User: The target is a regulator from Staphylococcus, possibly just one domain of it: MDNKQVLNVESIFYYESNRKKIISELKKQHSLKLNDILFLYHLKSTNSRRISLHKVKQSIDFSLMEIHKSLTTLTEKNMAELLKSFDSIQKNVLGSN

The starting binder is a nanobody: DVQLVESGGGLVQPGGSLRLSCAASGRTSLIREMGWFRQAPGKEREFVVAISRDGSTYDAVSLEGRFTISRDNAKNTVYLQINSLRPEDTAVYYCASALYEPDPDDYYEDWFLYWGQGTLVTVSS

Folding the sequences together gives this model.
């Protein structure tokens, strides 16, 4: 079964629904704004303790001001705890489908 | 907020040494990285050296190891030891701090949120 041949409109809606559930739960549990969650996801996807804000800016259409604001928020809320929570929420949402 | 205050700048002769200090105050528990930048007359500000919360240090390769950073956690202070001073080291030296640990190849001034006012180091005969 070739995963590249399964992509269609229905698959897009399925992924978007899961994305919405993950975002909604992160907002509920941690009072994060959308930009904070997108930044957190970028950090999660790079799987690194150290951060390249240069690469963040290349991946997410954020201004430097938005990056610094989100970084301040994520740091104040303990970034390691947020990443762990993201993993748990993602597993629950994707595993329950 | 975080406040940073540098000290220790001055006039030194070529081949001499100098020790700069940077004291942090305010919300220092947010600091994950502290470091030094410098700006020579007519040049862009450049990265010198940094130290992470765990004590790991990172320096600009072009400075050939003549710049050493250390930290006194009890005093929330970092030190910059500059050895074998050269006239081209003449610059304003700035202490800066970040709320995260940068990738080793990502030490750009735009990523540091809090800055001191700078201390002038002049290397002249």
């Amino acid at each position: 079964m070739d995963n590249k041949q399964v992509l269609n409109v229905e698959s897009i809606f399925y992924y978007e629904s899961n994305r919405k559930k993950i975002i909604s739960e992160l907002k509920k549990q941690h009072s994060l704004k959308l930009n904070d969650i997108l930044f957190l996801y970028h950090l999660k996807s790079t799987n690194s303790r150290r951060i390249s804000l240069h690469k963040v800016k290349q991946s997410i259409d954020f201004s430097l001001m938005e990056i610094h604001k989100s970084l301040t928020t994520l740091t104040e809320k303990n970034m390691a705890e947020l990443l762990k929570s993201f993993d748990s929420i993602q597993k629950n949402v994707l595993g329950s489908n | 907020d975080v406040q940073l205050v540098e000290s220790g700048g001055g006039l030194v002769q070529p081949g001499g040494s100098l020790r700069l200090s940077c004291a942090a105050s305010g919300r220092t528990s947010l600091i994950r990285e502290m470091g030094w930048f410098r700006q020579a007359p007519g040049k862009e500000r450049e990265f010198v050296v940094a130290i992470s919360r765990d004590g790991s240090t990172y320096d600009a390769v072009s400075l050939e190891g003549r710049f050493t950073i250390s930290r006194d956690n009890a005093k929330n202070t970092v030190y910059l030891q500059i050895n074998s001073l050269r006239p081209e080291d003449t610059a304003v030296y700035y202490c800066a701090s970040a709320l995260y640990e940068p990738d080793p190849d990502d030490y750009y001034e735009d990523w540091f949120l809090y800055w001191g006012q700078g201390t002038l180091v002049t290397v002249s005969s």

Where do they meet?

Expert: The site combines a target loop, S48 to S52, with helical residues including L53, L64, H68, L71, T72, T75 and E76. The nanobody approaches mainly through CDR3, with CDR1 and CDR2 alongside. Numbering is sequential along each chain, not by an antibody scheme. All structures and binding effects here are computed, not measured.

User: The first step is W111F, in CDR3. What is its impact on binding strength?

Expert: Predicted binding strength decreases. The binder's W111 rests against the target's L53, H54 and L64, while the phenylalanine variant cannot be placed reliably. The smaller ring probably covers too little of this largely hydrophobic patch, so tryptophan stays.

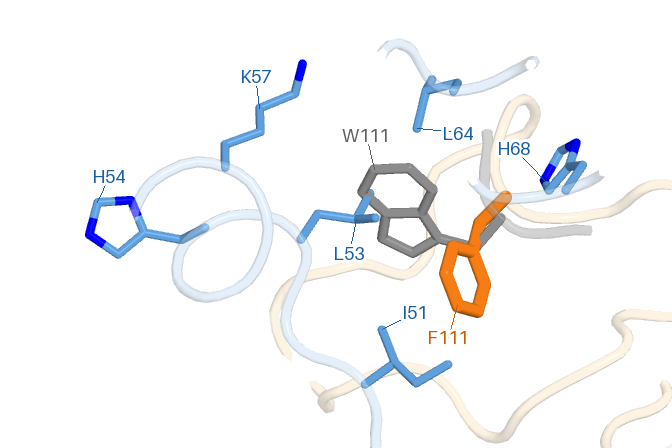
W111F near the target's L53, H54 and L64, with the old side chain gray, the new one orange and target residues blue. Each close-up shows one of several predicted models, with close polar atoms joined by dashes; the text counts only contacts that most of the models share.

User: Does Y58D, in CDR2, enhance affinity over the best design so far, still the starting one?

Expert: No, predicted affinity is diminished. The binder's Y58 lies against the target's R50 and hydrogen-bonds to it. Aspartate could in principle pair with arginine, but this variant's position is uncertain. Its short side chain may lack the ring's reach and surface.

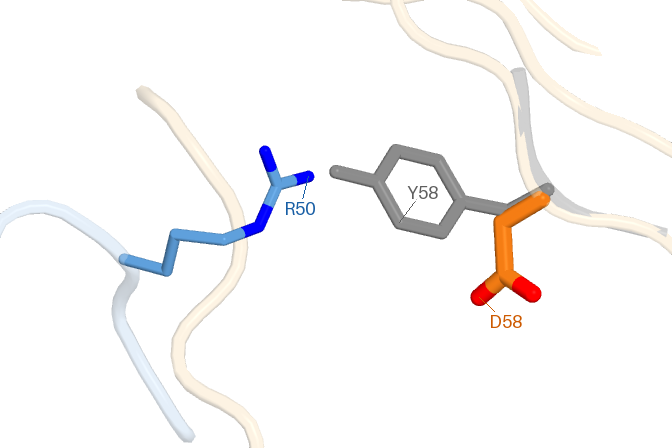
Y58D laid onto the earlier design's pose, beside the target's R50.

User: Could D106S, in CDR3, cost the binder some of its grip?

Expert: Yes, the modelled grip loosens. The binder's D106 touches the target's S52 and hydrogen-bonds to the backbone of L53 and H54. No dependable arrangement emerges with serine, which is shorter, uncharged and probably a poorer partner for backbone NH groups.

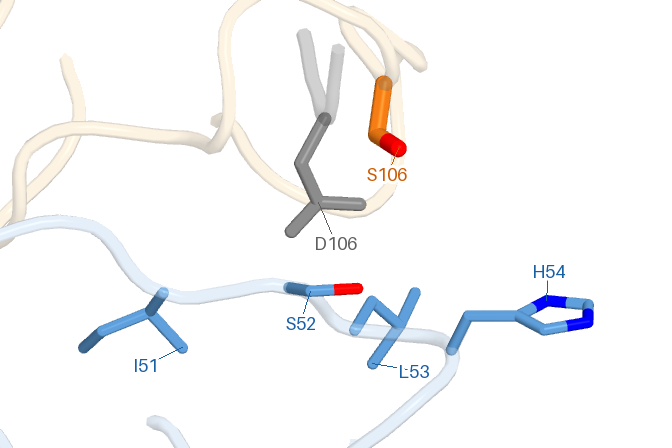
D106S with the target's I51, S52, L53 and H54.

User: What does D103A, also in CDR3, do to binding strength?

Expert: Predicted binding strength increases. Alanine keeps the aspartate's backbone hydrogen bond with the target's I51 and its contact with S52, and also touches R50. Elsewhere, the binder's Y108 reaches the target's H54, and W111 reaches I67. A small, neutral side chain may sit more easily against this loop. D103A is carried forward.

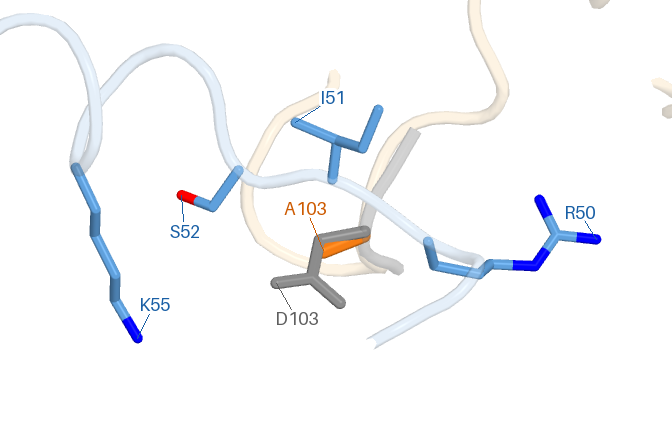
D103A with the target's R50, I51, S52 and K55.

User: Does P102L, next door, show enhanced affinity over this new best design?

Expert: No, predicted affinity is greatly diminished. The binder's P102 hydrogen-bonds through its backbone to the target's R50, and the leucine variant finds no convincing placement. Proline's rigidity plausibly holds CDR3 in the shape this contact needs, so it stays.

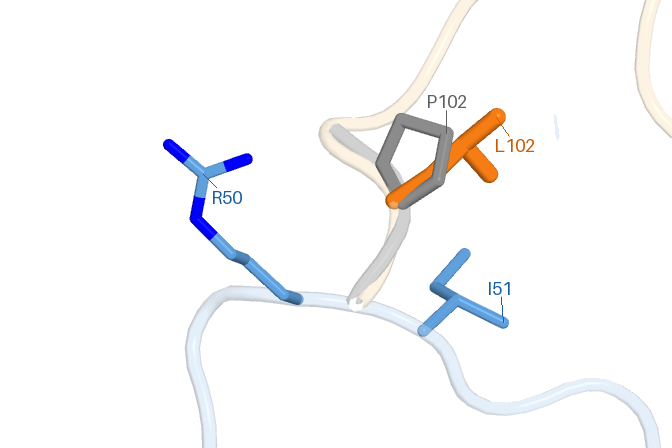
P102L beside the target's R50 and I51.

User: Could L99P, in CDR3, weaken the grip?

Expert: No, the modelled grip stays about as before. The binder's L99 touches the target's L71 and T72, with a backbone hydrogen bond to T75. Proline keeps that bond and leans on T75 instead. New contacts, from the binder's L30 to T72, R32 to T75 and D106 to H54, may offset the losses. The mutation is not kept.

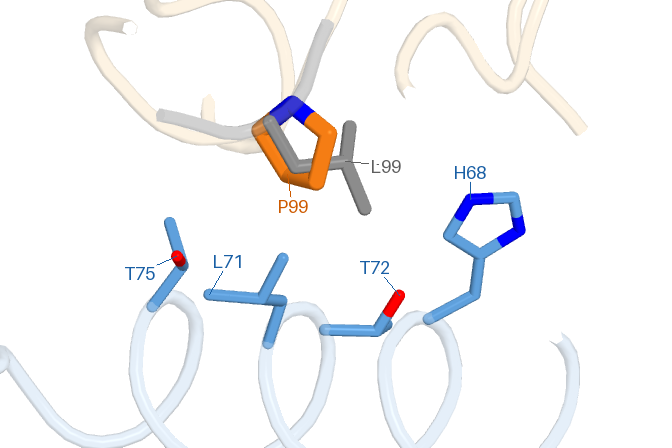
L99P with the target's H68, L71, T72 and T75.

User: How does Y58H, back in CDR2, affect binding strength?

Expert: Predicted binding strength is essentially unaffected. Histidine keeps both the hydrogen bond and the close contact with the target's R50, though the binder's Y108 leaves the target's H54. Set beside the aspartate result, this suggests that a ring able to hydrogen-bond suits this spot. Tyrosine stays.

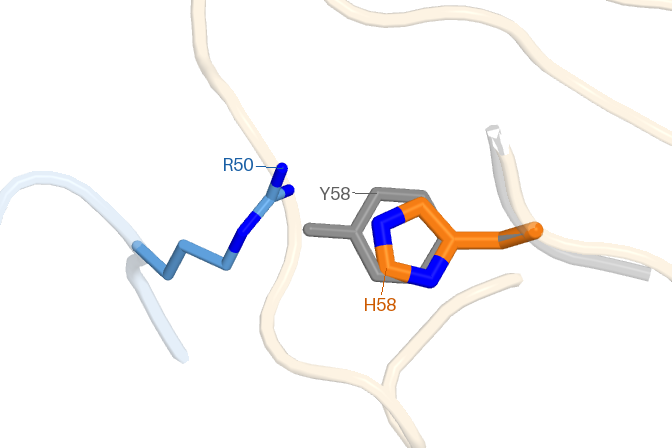
Y58H beside the target's R50.

User: Does E101P, in CDR3, improve affinity over the best design so far?

Expert: Yes, predicted affinity is greatly enhanced. The binder's E101 forms salt bridges with the target's R49 and R50. Proline gives these up but keeps the contact with R50 and the backbone hydrogen bond with I51. The binder's E33, S52 and Y58 also lose their polar links to R50, while its R32 gains a hydrogen bond to T75, L99 reaches H68 and Y100 meets R50.

Proline may fix CDR3 in a shape that fits the target loop, which could be worth more than exposed salt bridges. E101P joins D103A in the best design so far.

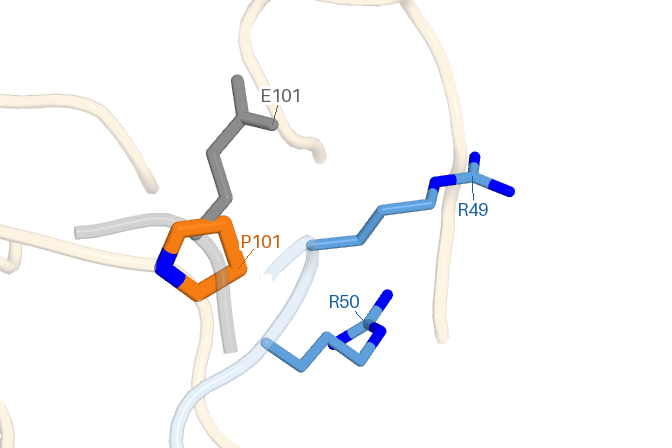
E101P with the target's R49 and R50.

User: Could Y107A, further along CDR3, cost some grip?

Expert: Yes, the modelled grip loosens sharply. In the best design so far, the binder's Y107 hydrogen-bonds to the target's R50. Alanine makes no lasting contact, and the nanobody shifts. Its R32 loses the hydrogen bond to T75 and its D54 the salt bridge with R49, and new contacts along the target's helix apparently cannot compensate. Tyrosine seems to help set the binder's orientation and is retained.

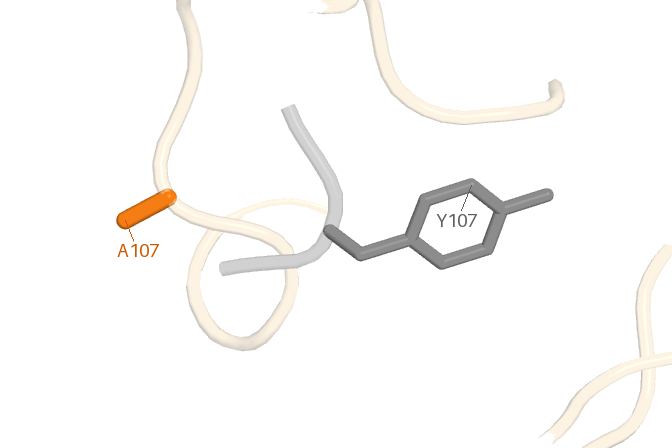
Y107A, with the old binder laid onto the new pose and no target residue close enough to draw.

User: What is the impact of Y100S, in the same loop?

Expert: Predicted binding strength decreases. The binder's Y100 nestles against the target's R50, I51, L71 and M79 and hydrogen-bonds to the backbone of S48. Of these, serine keeps only I51 and L71. It offers a hydroxyl, but probably lacks the bulk to fill the hydrophobic space and the length to reach S48. Tyrosine stays.

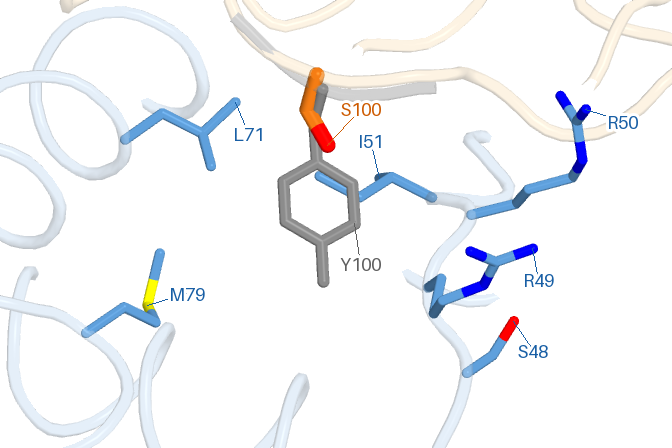
Y100S with the target's S48, R49, R50, I51, L71 and M79.

User: Does the D110M variant, again in CDR3, show enhanced affinity?

Expert: No, predicted affinity is greatly diminished. The binder's D110 only grazes the target's L64 and H68, whereas methionine lies against L53, L64 and I67 and forms a backbone hydrogen bond to H68. However, the binder's L30 and R32 lose their links to T75, and D54 its salt bridge with R49. Methionine may intrude on the patch W111 uses and unsettle the wider fit. Aspartate stays.

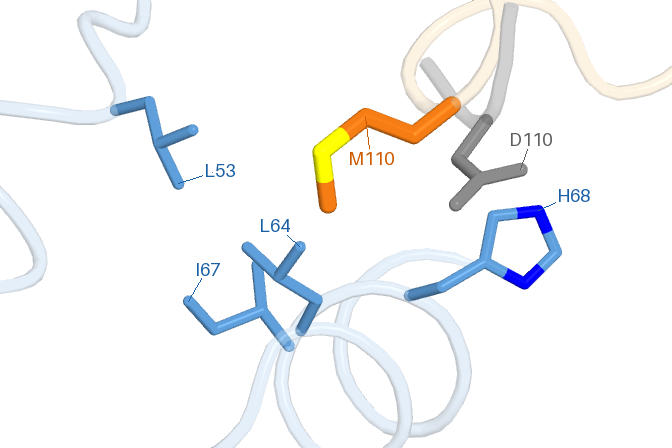
D110M, with the old binder laid onto the new pose, near the target's L53, L64, I67 and H68.

User: Could L113R, near the end of CDR3, loosen the grip?

Expert: Yes, the modelled grip loosens greatly. Both leucine and arginine touch the target's H68, but the binder loses its links from R32 to T75, D54 to R49 and Y108 to L53, even as E33, S52 and Y58 return to R50. A long, charged side chain may sit poorly against H68.

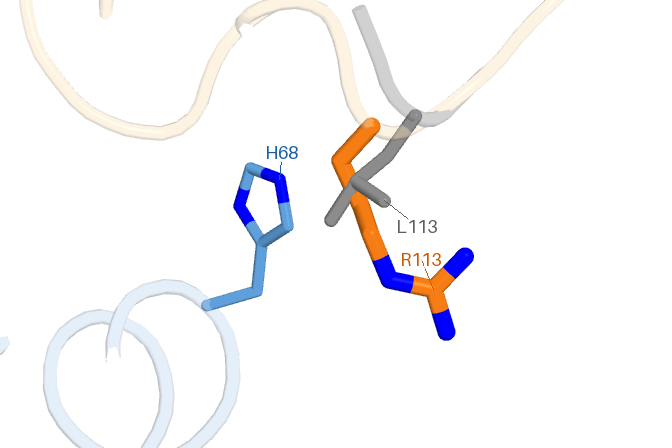
L113R beside the target's H68.

User: And what does L113H do to binding strength?

Expert: Predicted binding strength decreases greatly. Histidine also touches the target's H68, but the binder's L99 loses that residue and R32 loses its bond to T75, while S52 and Y58 regain R50. Both replacements are more polar than leucine, suggesting a preference for a nonpolar side chain. Leucine stays.

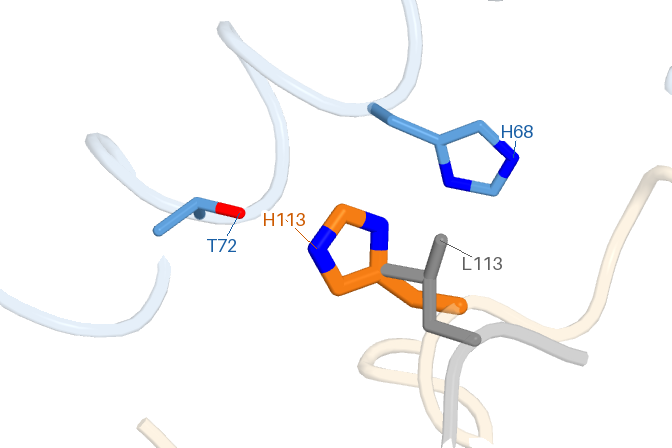
L113H with the target's H68 and T72.

User: Does L30T, in CDR1, enhance affinity?

Expert: No, predicted affinity is diminished. Threonine touches the target's T75 as leucine does, but the binder's R32 loses its hydrogen bond there, and L99 moves from H68 to T72. The larger, nonpolar leucine may seat CDR1 better against the helix, and it is kept.

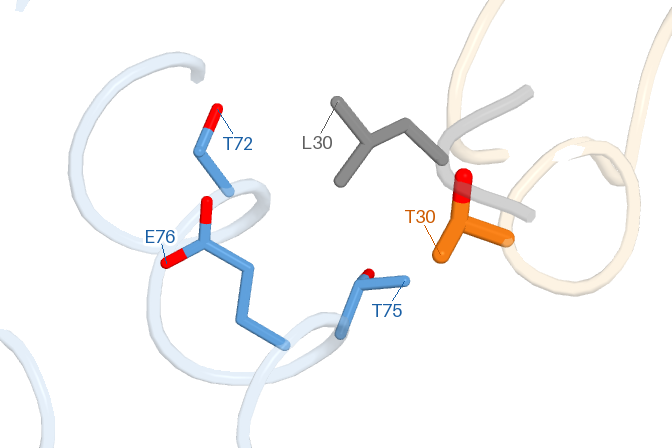
L30T with the target's T72, T75 and E76.

User: Could R27L, also in CDR1, cost some grip?

Expert: No, the modelled grip stays much as before. The binder's R27 forms a salt bridge with the target's E76, while leucine makes no persistent contact. The bridge seems to add little, perhaps because water competes for both charges. The mutation is not adopted.

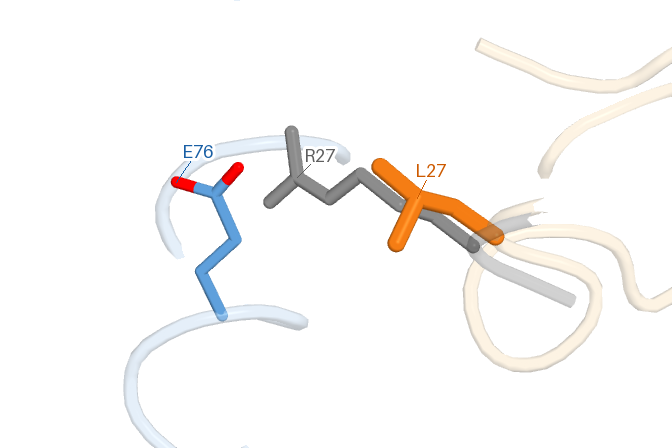
R27L near the target's E76.

User: What about the impact of R27F?

Expert: Predicted binding strength is essentially unaffected. Phenylalanine rests against the target's E76 in place of the salt bridge. Charged, aliphatic and aromatic side chains fare alike, so the position looks tolerant. Arginine stays.

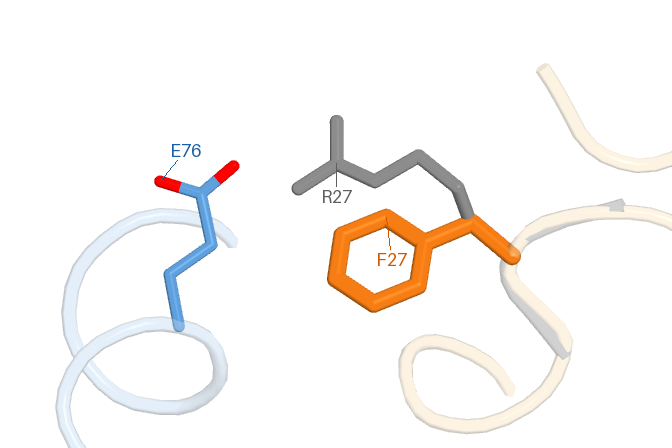
R27F near the target's E76.

User: Does L99I, in CDR3, show enhanced affinity over the best design so far?

Expert: No, predicted affinity is greatly diminished. The binder's L99 now touches the target's H68 and L71, whereas isoleucine touches L71 and T72. The binder's L30 and R32 lose their links to T75 and D54 its bridge to R49, while E33, S52 and Y58 return to R50. Branching next to the backbone may disturb the fit. Proline was tolerated here, but before E101P, so the comparison is imperfect. Leucine stays.

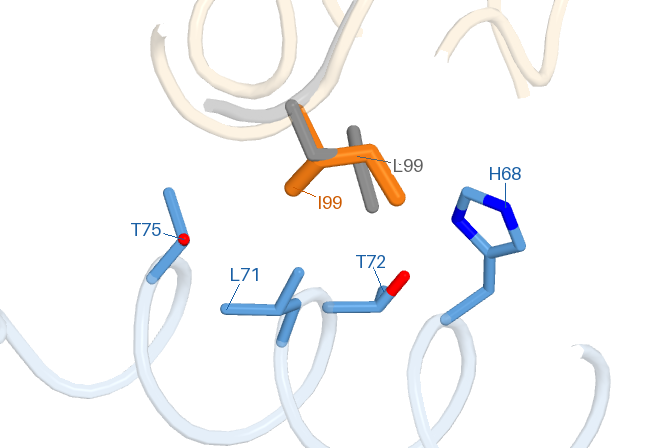
L99I with the target's H68, L71, T72 and T75.

User: Which design comes out best overall?

Expert: The one carrying D103A and E101P: DVQLVESGGGLVQPGGSLRLSCAASGRTSLIREMGWFRQAPGKEREFVVAISRDGSTYDAVSLEGRFTISRDNAKNTVYLQINSLRPEDTAVYYCASALYPPAPDDYYEDWFLYWGQGTLVTVSS

It is predicted to bind far better than the starting nanobody, though its modelled interface is only moderately certain.

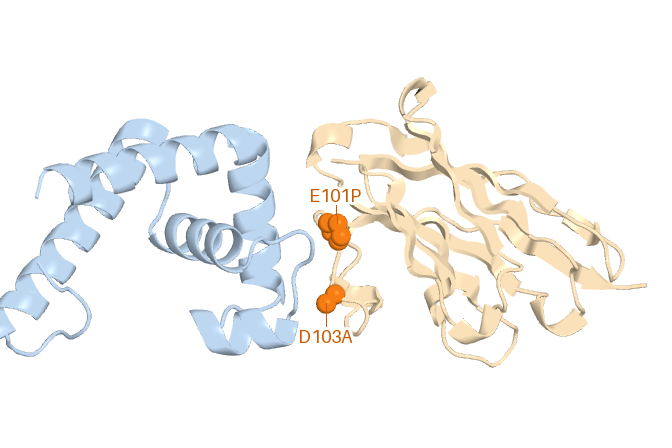
The whole final complex, with the target pale blue, the binder pale orange and the side chains that differ from the start as orange spheres.

User: So what does this target want from a binder?

Expert: The predictions favor a CDR3 whose backbone pairs with the target loop at R50 and I51, with prolines at binder positions 101 and 102 and a small, neutral residue at 103. Around these, they favor large aromatics: Y100 against the target's I51, L71 and M79, and W111 against L53, L64 and I67. Leucines suit binder positions 99 and 113, by the target's H68, and 30, by T75.

The favored polar anchors are the binder's D106, bonded to the backbone of the target's L53, and Y107, bonded to R50. Links from the binder's R32 to T75 and D54 to R49 accompany the best design, but neither residue is varied directly. Binder position 27 is tolerant, and 58 accepts tyrosine or histidine, at least before E101P.

The predictions argue against shrinking the aromatics or D106, replacing P102 with leucine, and placing polar residues at 30 or 113, aspartate at 58, isoleucine at 99 or methionine at 110. They favor a well-seated CDR3 over simply adding salt bridges or hydrophobic contacts.